Side-chain changes in a nanobody designed against ribosomal protein uS8

The site on small ribosomal subunit protein uS8 posed a problem of mixed chemistry. Acidic and basic side chains lay among aromatic and aliphatic ones, many on loops with exposed backbone, so a binder had to cover nonpolar surface while accommodating charges of both signs. The binder was a nanobody (VHH) of 120 residues. Every structure and every judgment of binding reported here came from computation, and none from experiment.

Target sequence: MSMSDPIADMLTRIRNAQQVDKTTVTMPASKLKVAIATVLKDEGYIDGYSVKGTQAKPELEITLKYYAGRPVIERIERVSRPGLRIYKGRTSIPQVMNGLGVAIVSTSRGVMTDRKARANGVGGEVLCYVA

Starting nanobody sequence: DVQLVESGGGLVQAGGSLGLSCAASGTISGVLAMGWYRQAPGKQREMVATSFVFRGPLYADSAKGRFTISRDNAKNTVYLQMNSLKPEDTAVYYCNYLARNSRGRLEVYWGQGTQVTVSS

This is the structural model for those sequences.
């Protein structure tokens, strides 16, 4: 089965796992997914992640975070898609929830939050919104 | 629905200290973040400090080491202790809350703002 948007699949797996209160969610690993997971961990949206499995079939495992019986990630949405890529310059990167959430941006200097991208003076492809 | 009431603003000399507070009234559930933003004349509103329930606090570079955000969850109140104030800290300070509305969606609530003026 071909997958036309692996990042959309990643975000859907996270949402579905949270809806049923799972402790972890797994998916096929990729460098981009791991980079997104790193941003999610650094921003406190997940407890952590690890890459497991074989070299031929690496798996990303994300440890989901809950507070007061509810998922910490309240909103996680795909923005850029293979059929419609969304790029923003350094001054046009949107704020999420007036800055209380984050946008995850793929830039020439790596995958980072909107705050970090603006601070570094770079723009890029807006991958998703998280709040 | 939810109302935010700010207090503590005023005039202070450079090098001085000022404590801001912001209390939320009304029924609140699902609060995820409480924070302080500021807007100086002719500038865009900027984050000063944010207290999250799920991670450590976030500070703007201009606030680090001088300002401390804290909160009292029982009173639904967020505080900003501002020390070593400088004239460039002069601004209207706004509190905000990120919380669920009655339909279960995330929403940002803003206070009216309180003026902080730092004289030289």

Residues were numbered sequentially along each chain, not by an antibody scheme. In the starting model, the nanobody's CDR2 lay against target Glu43, Gly44, Tyr45, Lys65, Tyr67, Val72 and Arg115. CDR3 reached target Arg70, Glu74, Met97, Leu100 and Ala131, CDR1 touched Glu74, and the framework met Asn98. Each step made one change to the running best, initially the starting design.

Following L32R in CDR1, the complex was predicted to be more stable. Binder Leu32 had only packed against Glu74, on a target strand. Arginine kept that contact and added a salt bridge to Glu74 and a hydrogen bond to the backbone of target Val72. A long polar side chain apparently suited these partners better, even though binder Arg100 stopped packing on Glu74 and binder Leu106 left target Ala131. L32R was carried forward.

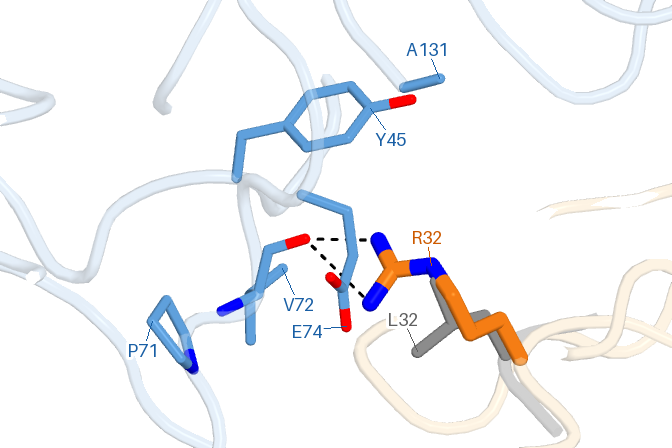
L32R near target Val72 and Glu74, with the old side chain in gray, the new one in orange and target residues in blue. Here and below, any dashes link polar atoms that lie close in one sampled model; the description keeps to bonds found in a majority of the models.

The binder with R55Q in CDR2 was expected to bind far less avidly than the running best. Binder Arg55 had formed a salt bridge with Glu43, on a target helix, while lying close to the like charge of target Arg115. Glutamine packed on target Glu43 and Gly44 and hydrogen bonded to their backbone. These neutral contacts, and relief from the nearby positive charge, seemed a poor exchange for the ion pair.

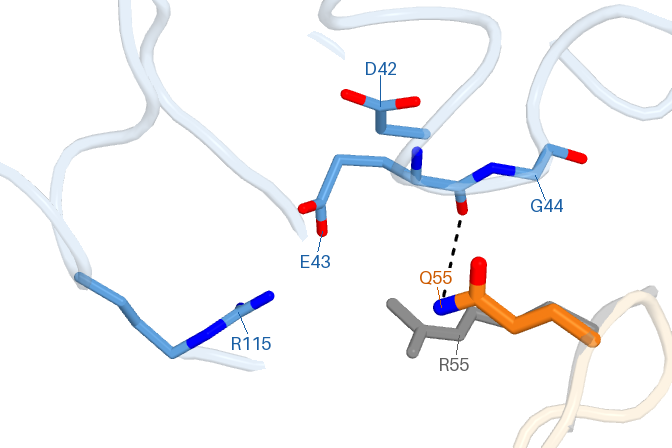
R55Q beside target Glu43, Gly44 and Arg115.

For F54H, also in CDR2, the computed verdict was a roughly equivalent binder. Binder Phe54 had rested on target Gly44, Tyr45 and Val72, with its backbone hydrogen bonded to target Lys65. Histidine preserved all of this, suggesting that a smaller, more polar ring could cover the same surface. Phenylalanine was retained.

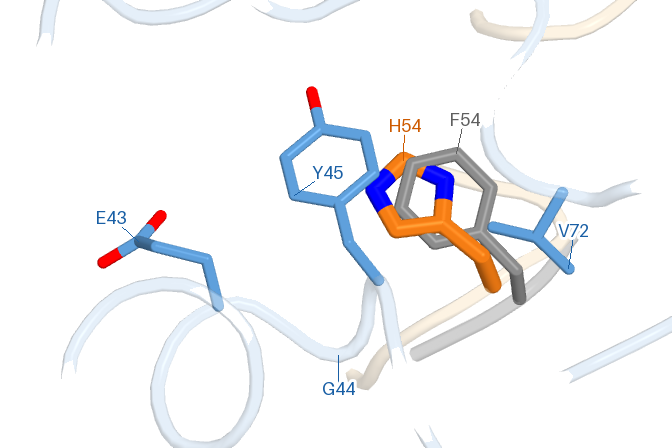
F54H against target Gly44, Tyr45 and Val72.

After V108G in CDR3, the modelled complex was about as stable as before. Binder Val108 had packed on target Met97 and Leu100, whereas glycine only grazed Met97 and Asn98. Elsewhere, binder Ala33 settled against Leu100, and binder Tyr37 and Asn96 gained hydrogen bonds to the backbone of that target loop, which may have offset the loss. The change was not kept.

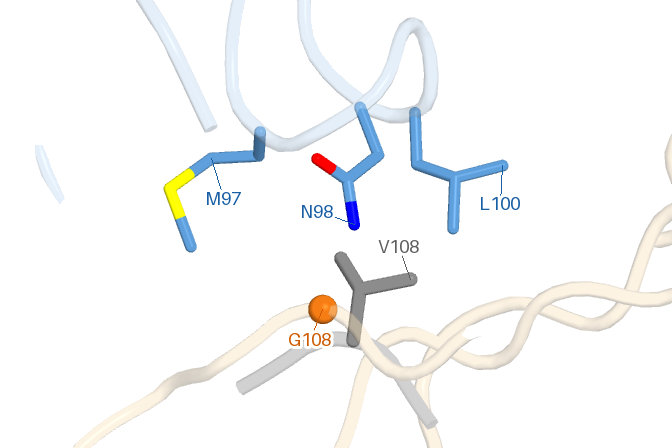
V108G near target Met97, Asn98 and Leu100.

With L98I in CDR3, the nanobody was predicted to bind much less avidly than the running best. Isoleucine contacted target Met97 and Leu100 just as leucine had, although binder Val108 lost its hold on Leu100. The contacts explained little of so large an effect. Branching next to the backbone may have been awkward at this position.

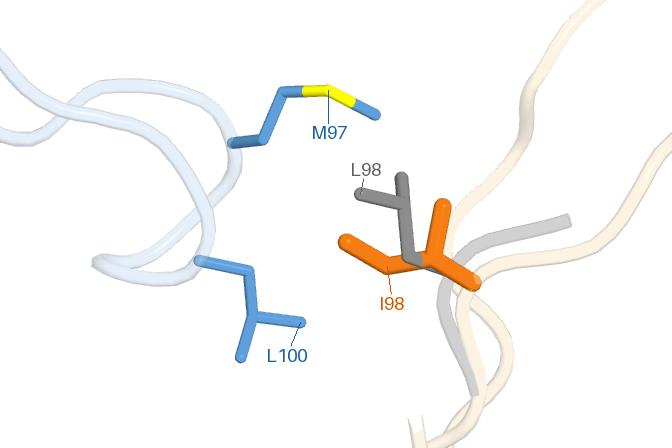
L98I against target Met97 and Leu100.

The N96W variant, again in CDR3, was judged by computation to be severely impaired. Binder Asn96 had scarcely reached target Leu100, and tryptophan packed against it. However, binder Arg32 lost its packing and salt bridge with target Glu74, and binder Val108 lost target Met97. The bulky ring probably made its own contact at the expense of others.

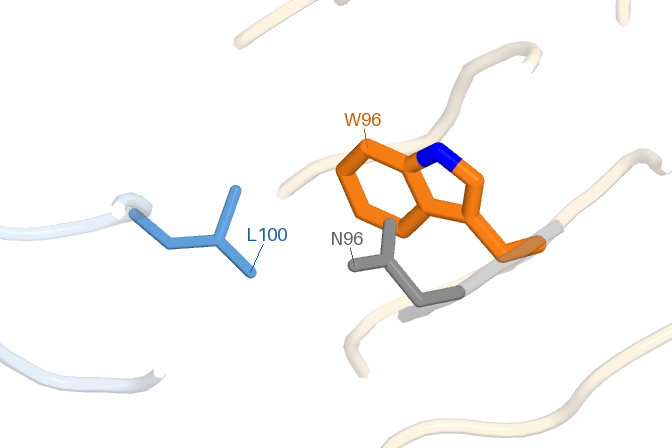
N96W beside target Leu100.

Following A33L in CDR1, the predicted stability of the complex fell sharply. Binder Ala33 had been at the limit of contact with target Leu100. Leucine packed on that residue, as binder Asn96 now did too, and binder Arg55 no longer lay close to target Arg115. These apparently helpful shifts did not account for the result, though there may have been too little room for a larger side chain.

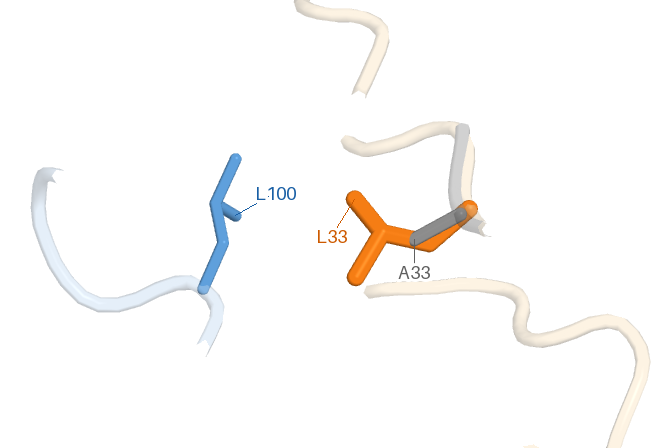
A33L beside target Leu100.

The binder carrying F54L was expected to bind far less avidly than the running best. Leucine stayed on target Val72 and reached Tyr67, but gave up the packing on Gly44 and Tyr45 and the backbone hydrogen bond to Lys65. Neighboring binder Arg55 gained contacts with target Glu43 and Gly44 without rescuing the design. Since histidine had been tolerated, a flat ring appeared to matter more here than hydrophobicity.

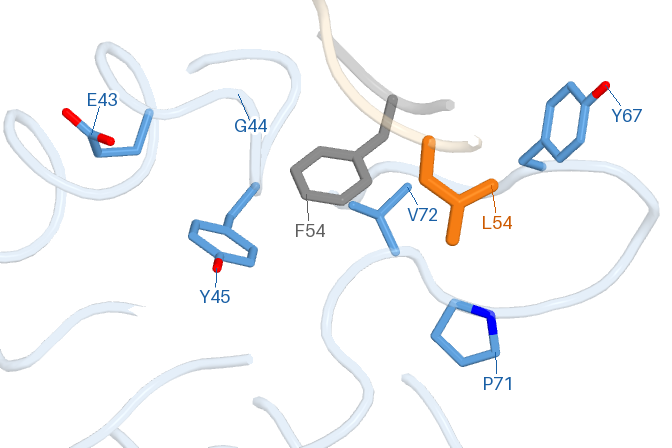
F54L among target Gly44, Tyr45, Tyr67 and Val72.

For R55N, the computed verdict was a greatly impaired binder. Asparagine hydrogen bonded to the backbone of target Glu43 and packed on Gly44, but could not replace arginine's salt bridge. The agreement with R55Q supported the inference that a neutral amide was insufficient opposite this carboxylate.

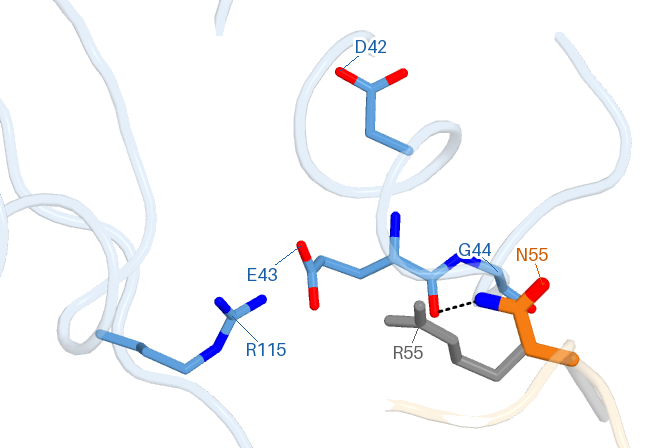
R55N beside target Glu43, Gly44 and Arg115.

After F54S, the complex was modelled as much less stable. Serine kept the backbone hydrogen bond to target Lys65 and touched Tyr67 and Val72, but lost the ring's contacts with Gly44 and Tyr45. Binder Arg55 picked up new contacts along target Glu43 to Tyr45. Neither these nor the preserved backbone bond seemed able to stand in for the ring.

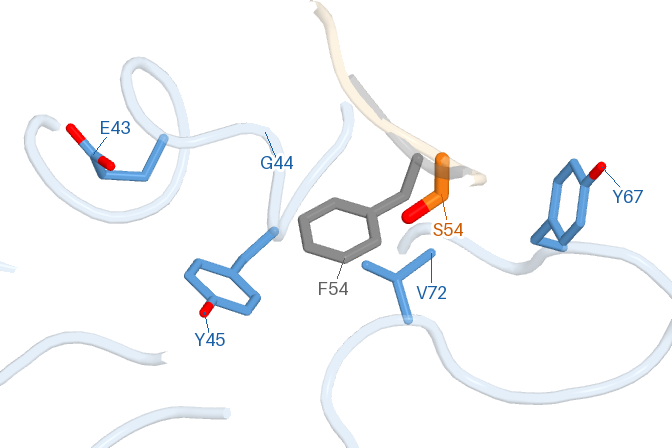
F54S among target Gly44, Tyr45, Tyr67 and Val72.

The binder with L98H was predicted to bind more avidly than the running best. Histidine packed on target Met97 and Leu100, as leucine had. Binder Phe52 gained contact with Leu100, while binder Val108 left Met97 and binder Trp110 left target Asn98. A flat ring may have fitted this loop better than leucine or isoleucine, although the contacts alone did not settle the reason. The running best became L32R/L98H.

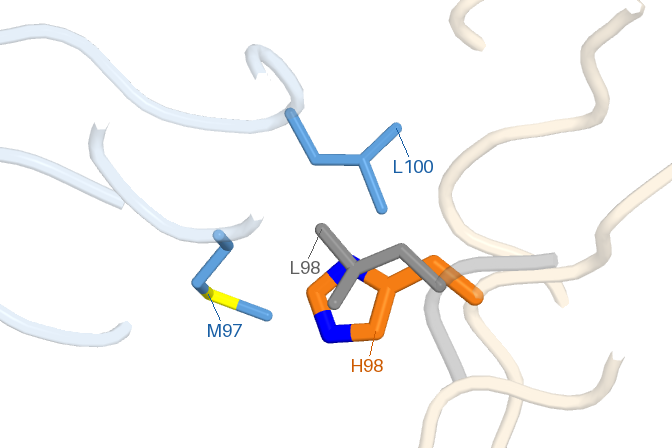
L98H against target Met97 and Leu100.

The R55H variant received a computed verdict of severely impaired. No reliable binding pose was obtained, so its contacts could not be interpreted. Histidine is shorter than arginine and mostly uncharged at neutral pH, and presumably could not sustain the salt bridge to target Glu43, much as the amides could not.

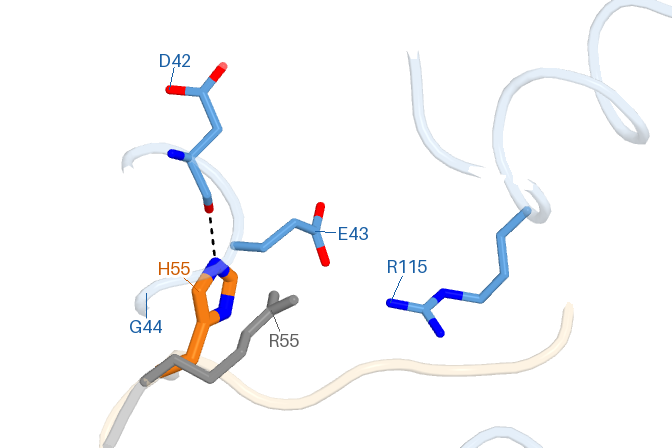
R55H with target Glu43, Gly44 and Arg115.

Following R32W, the complex was predicted to be far less stable. In the running best, binder Arg32 no longer formed a salt bridge, but it still packed on target Glu74 and hydrogen bonded to the backbone of Val72. Tryptophan lost both interactions and merely brushed Val72. New contacts elsewhere, including binder Thr50 on target Leu100, did not compensate. The rigid ring seemed unable to follow arginine's path to these partners.

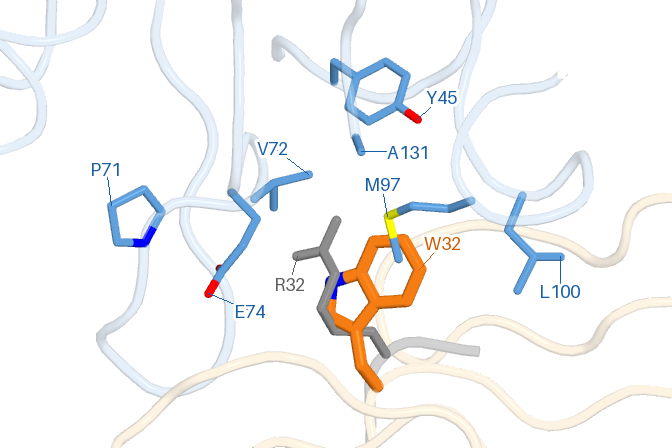
R32W near target Val72, Glu74 and Met97.

With R32F, the nanobody was expected to bind much less avidly than the running best. Phenylalanine abandoned target Val72 and Glu74 for Met97, and the pose shifted. Binder Arg100 moved off target Arg70, and binder Leu106 off Glu74. Both aromatic replacements had thus lost the Glu74 contact that leucine and arginine made, suggesting that this position favored a flexible side chain, ideally one able to donate a hydrogen bond.

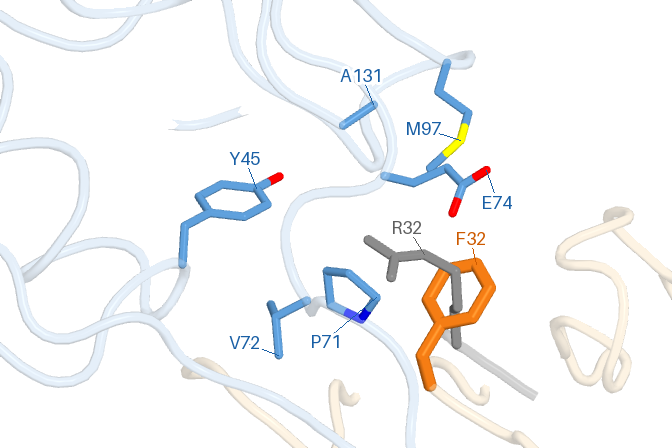
R32F near target Val72, Glu74 and Met97.

For F54G, the computed verdict was a much poorer binder. Only the backbone hydrogen bond to target Lys65 survived at this position, and the pose shifted. Binder Arg55 moved onto target Tyr45, while binder Arg32 and Tyr37 lost their hydrogen bonds to the backbone of target Val72 and Asn98, respectively. The spread of these losses suggested that the ring helped to seat the whole nanobody.

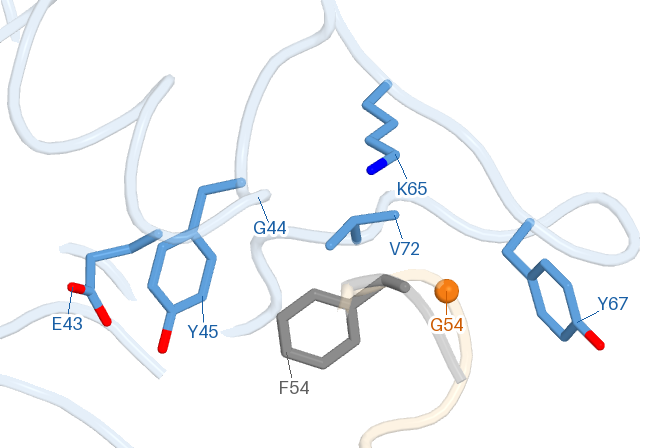
F54G near target Gly44, Tyr45, Lys65 and Val72.

After V108Q, the modelled complex was more stable. Binder Val108 by then packed only on target Leu100, and glutamine did the same, so the contacts offered no explanation. Given the earlier tolerance of glycine, the position may have been a peripheral one, where glutamine could touch Leu100 and leave its amide in water. The change was kept, giving L32R/L98H/V108Q.

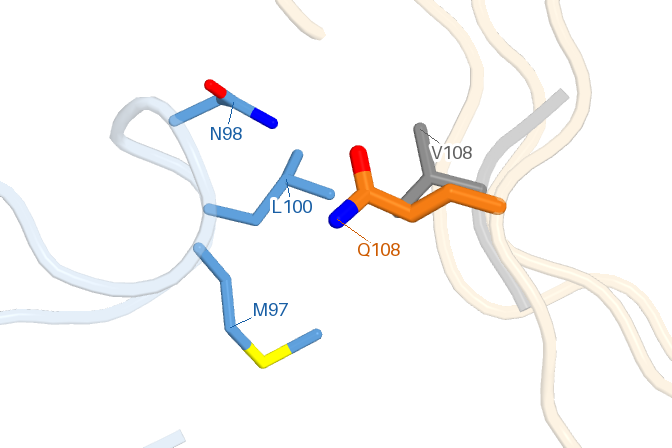
V108Q near target Met97, Asn98 and Leu100.

The binder with F54W was predicted to bind about as avidly as the running best. Tryptophan reproduced phenylalanine's packing on target Gly44, Tyr45 and Val72 and its backbone hydrogen bond to Lys65. As with histidine, an aromatic face appeared sufficient, and the larger ring brought no evident advantage. Phenylalanine again stayed.

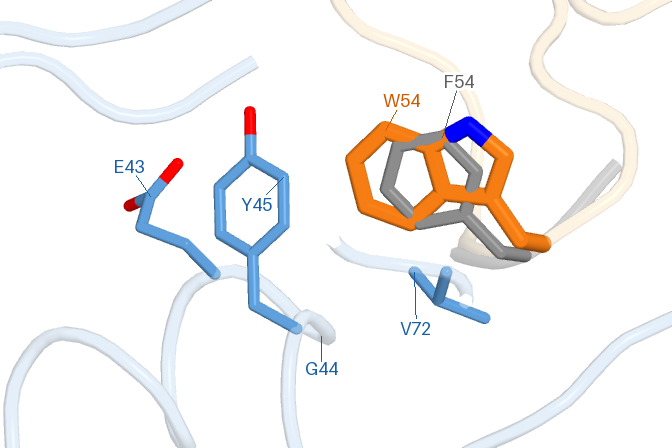
F54W against target Gly44, Tyr45 and Val72.

The Q108F variant was judged by computation to be an impaired binder. Phenylalanine packed on target Met97 as well as Leu100, binder Thr50 reached Leu100, and binder Arg32 regained its salt bridge with target Glu74. The added contacts did not explain the decline, but together with the results for glycine, valine and glutamine they suggested that this position did not reward nonpolar bulk. Glutamine was retained.

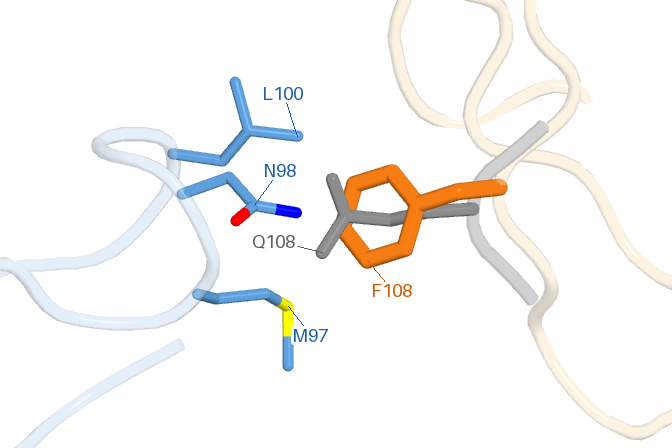
Q108F near target Met97, Asn98 and Leu100.

The best design overall was L32R/L98H/V108Q. It was predicted to bind far better than the starting nanobody, and its interface was modelled with confidence.

Final nanobody sequence: DVQLVESGGGLVQAGGSLGLSCAASGTISGVRAMGWYRQAPGKQREMVATSFVFRGPLYADSAKGRFTISRDNAKNTVYLQMNSLKPEDTAVYYCNYHARNSRGRLEQYWGQGTQVTVSS

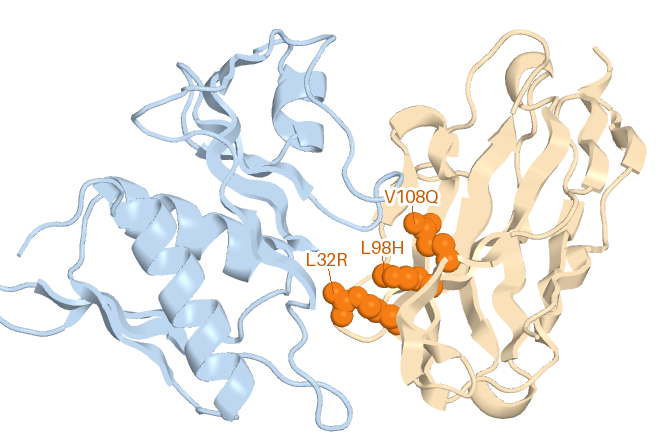
The final complex, with the target in pale blue, the binder in pale orange and the side chains changed by L32R/L98H/V108Q as orange spheres.

Taken together, the predictions favored a binder with an aromatic ring at position 54, covering target Gly44, Tyr45 and Val72, and arginine at position 55, paired with target Glu43 despite the nearby Arg115. At binder position 32 they favored arginine, which lay along target Glu74 and hydrogen bonded to the backbone of Val72, though its salt bridge came and went. On the target loop bearing Met97 and Leu100, histidine did best at binder position 98 and glutamine at 108. Binder Tyr37, Phe52, Val53, Leu58, Arg100 and Leu106 also contacted the target in the final model, but were never varied.

The predictions disfavored losing the ring at binder position 54 or the charge at 55, and placing an aromatic residue at 32, isoleucine at 98 or phenylalanine at 108. They also argued against crowding target Leu100 with leucine at binder position 33 or tryptophan at 96, since extra nonpolar contact with that residue was no guarantee of stronger predicted binding.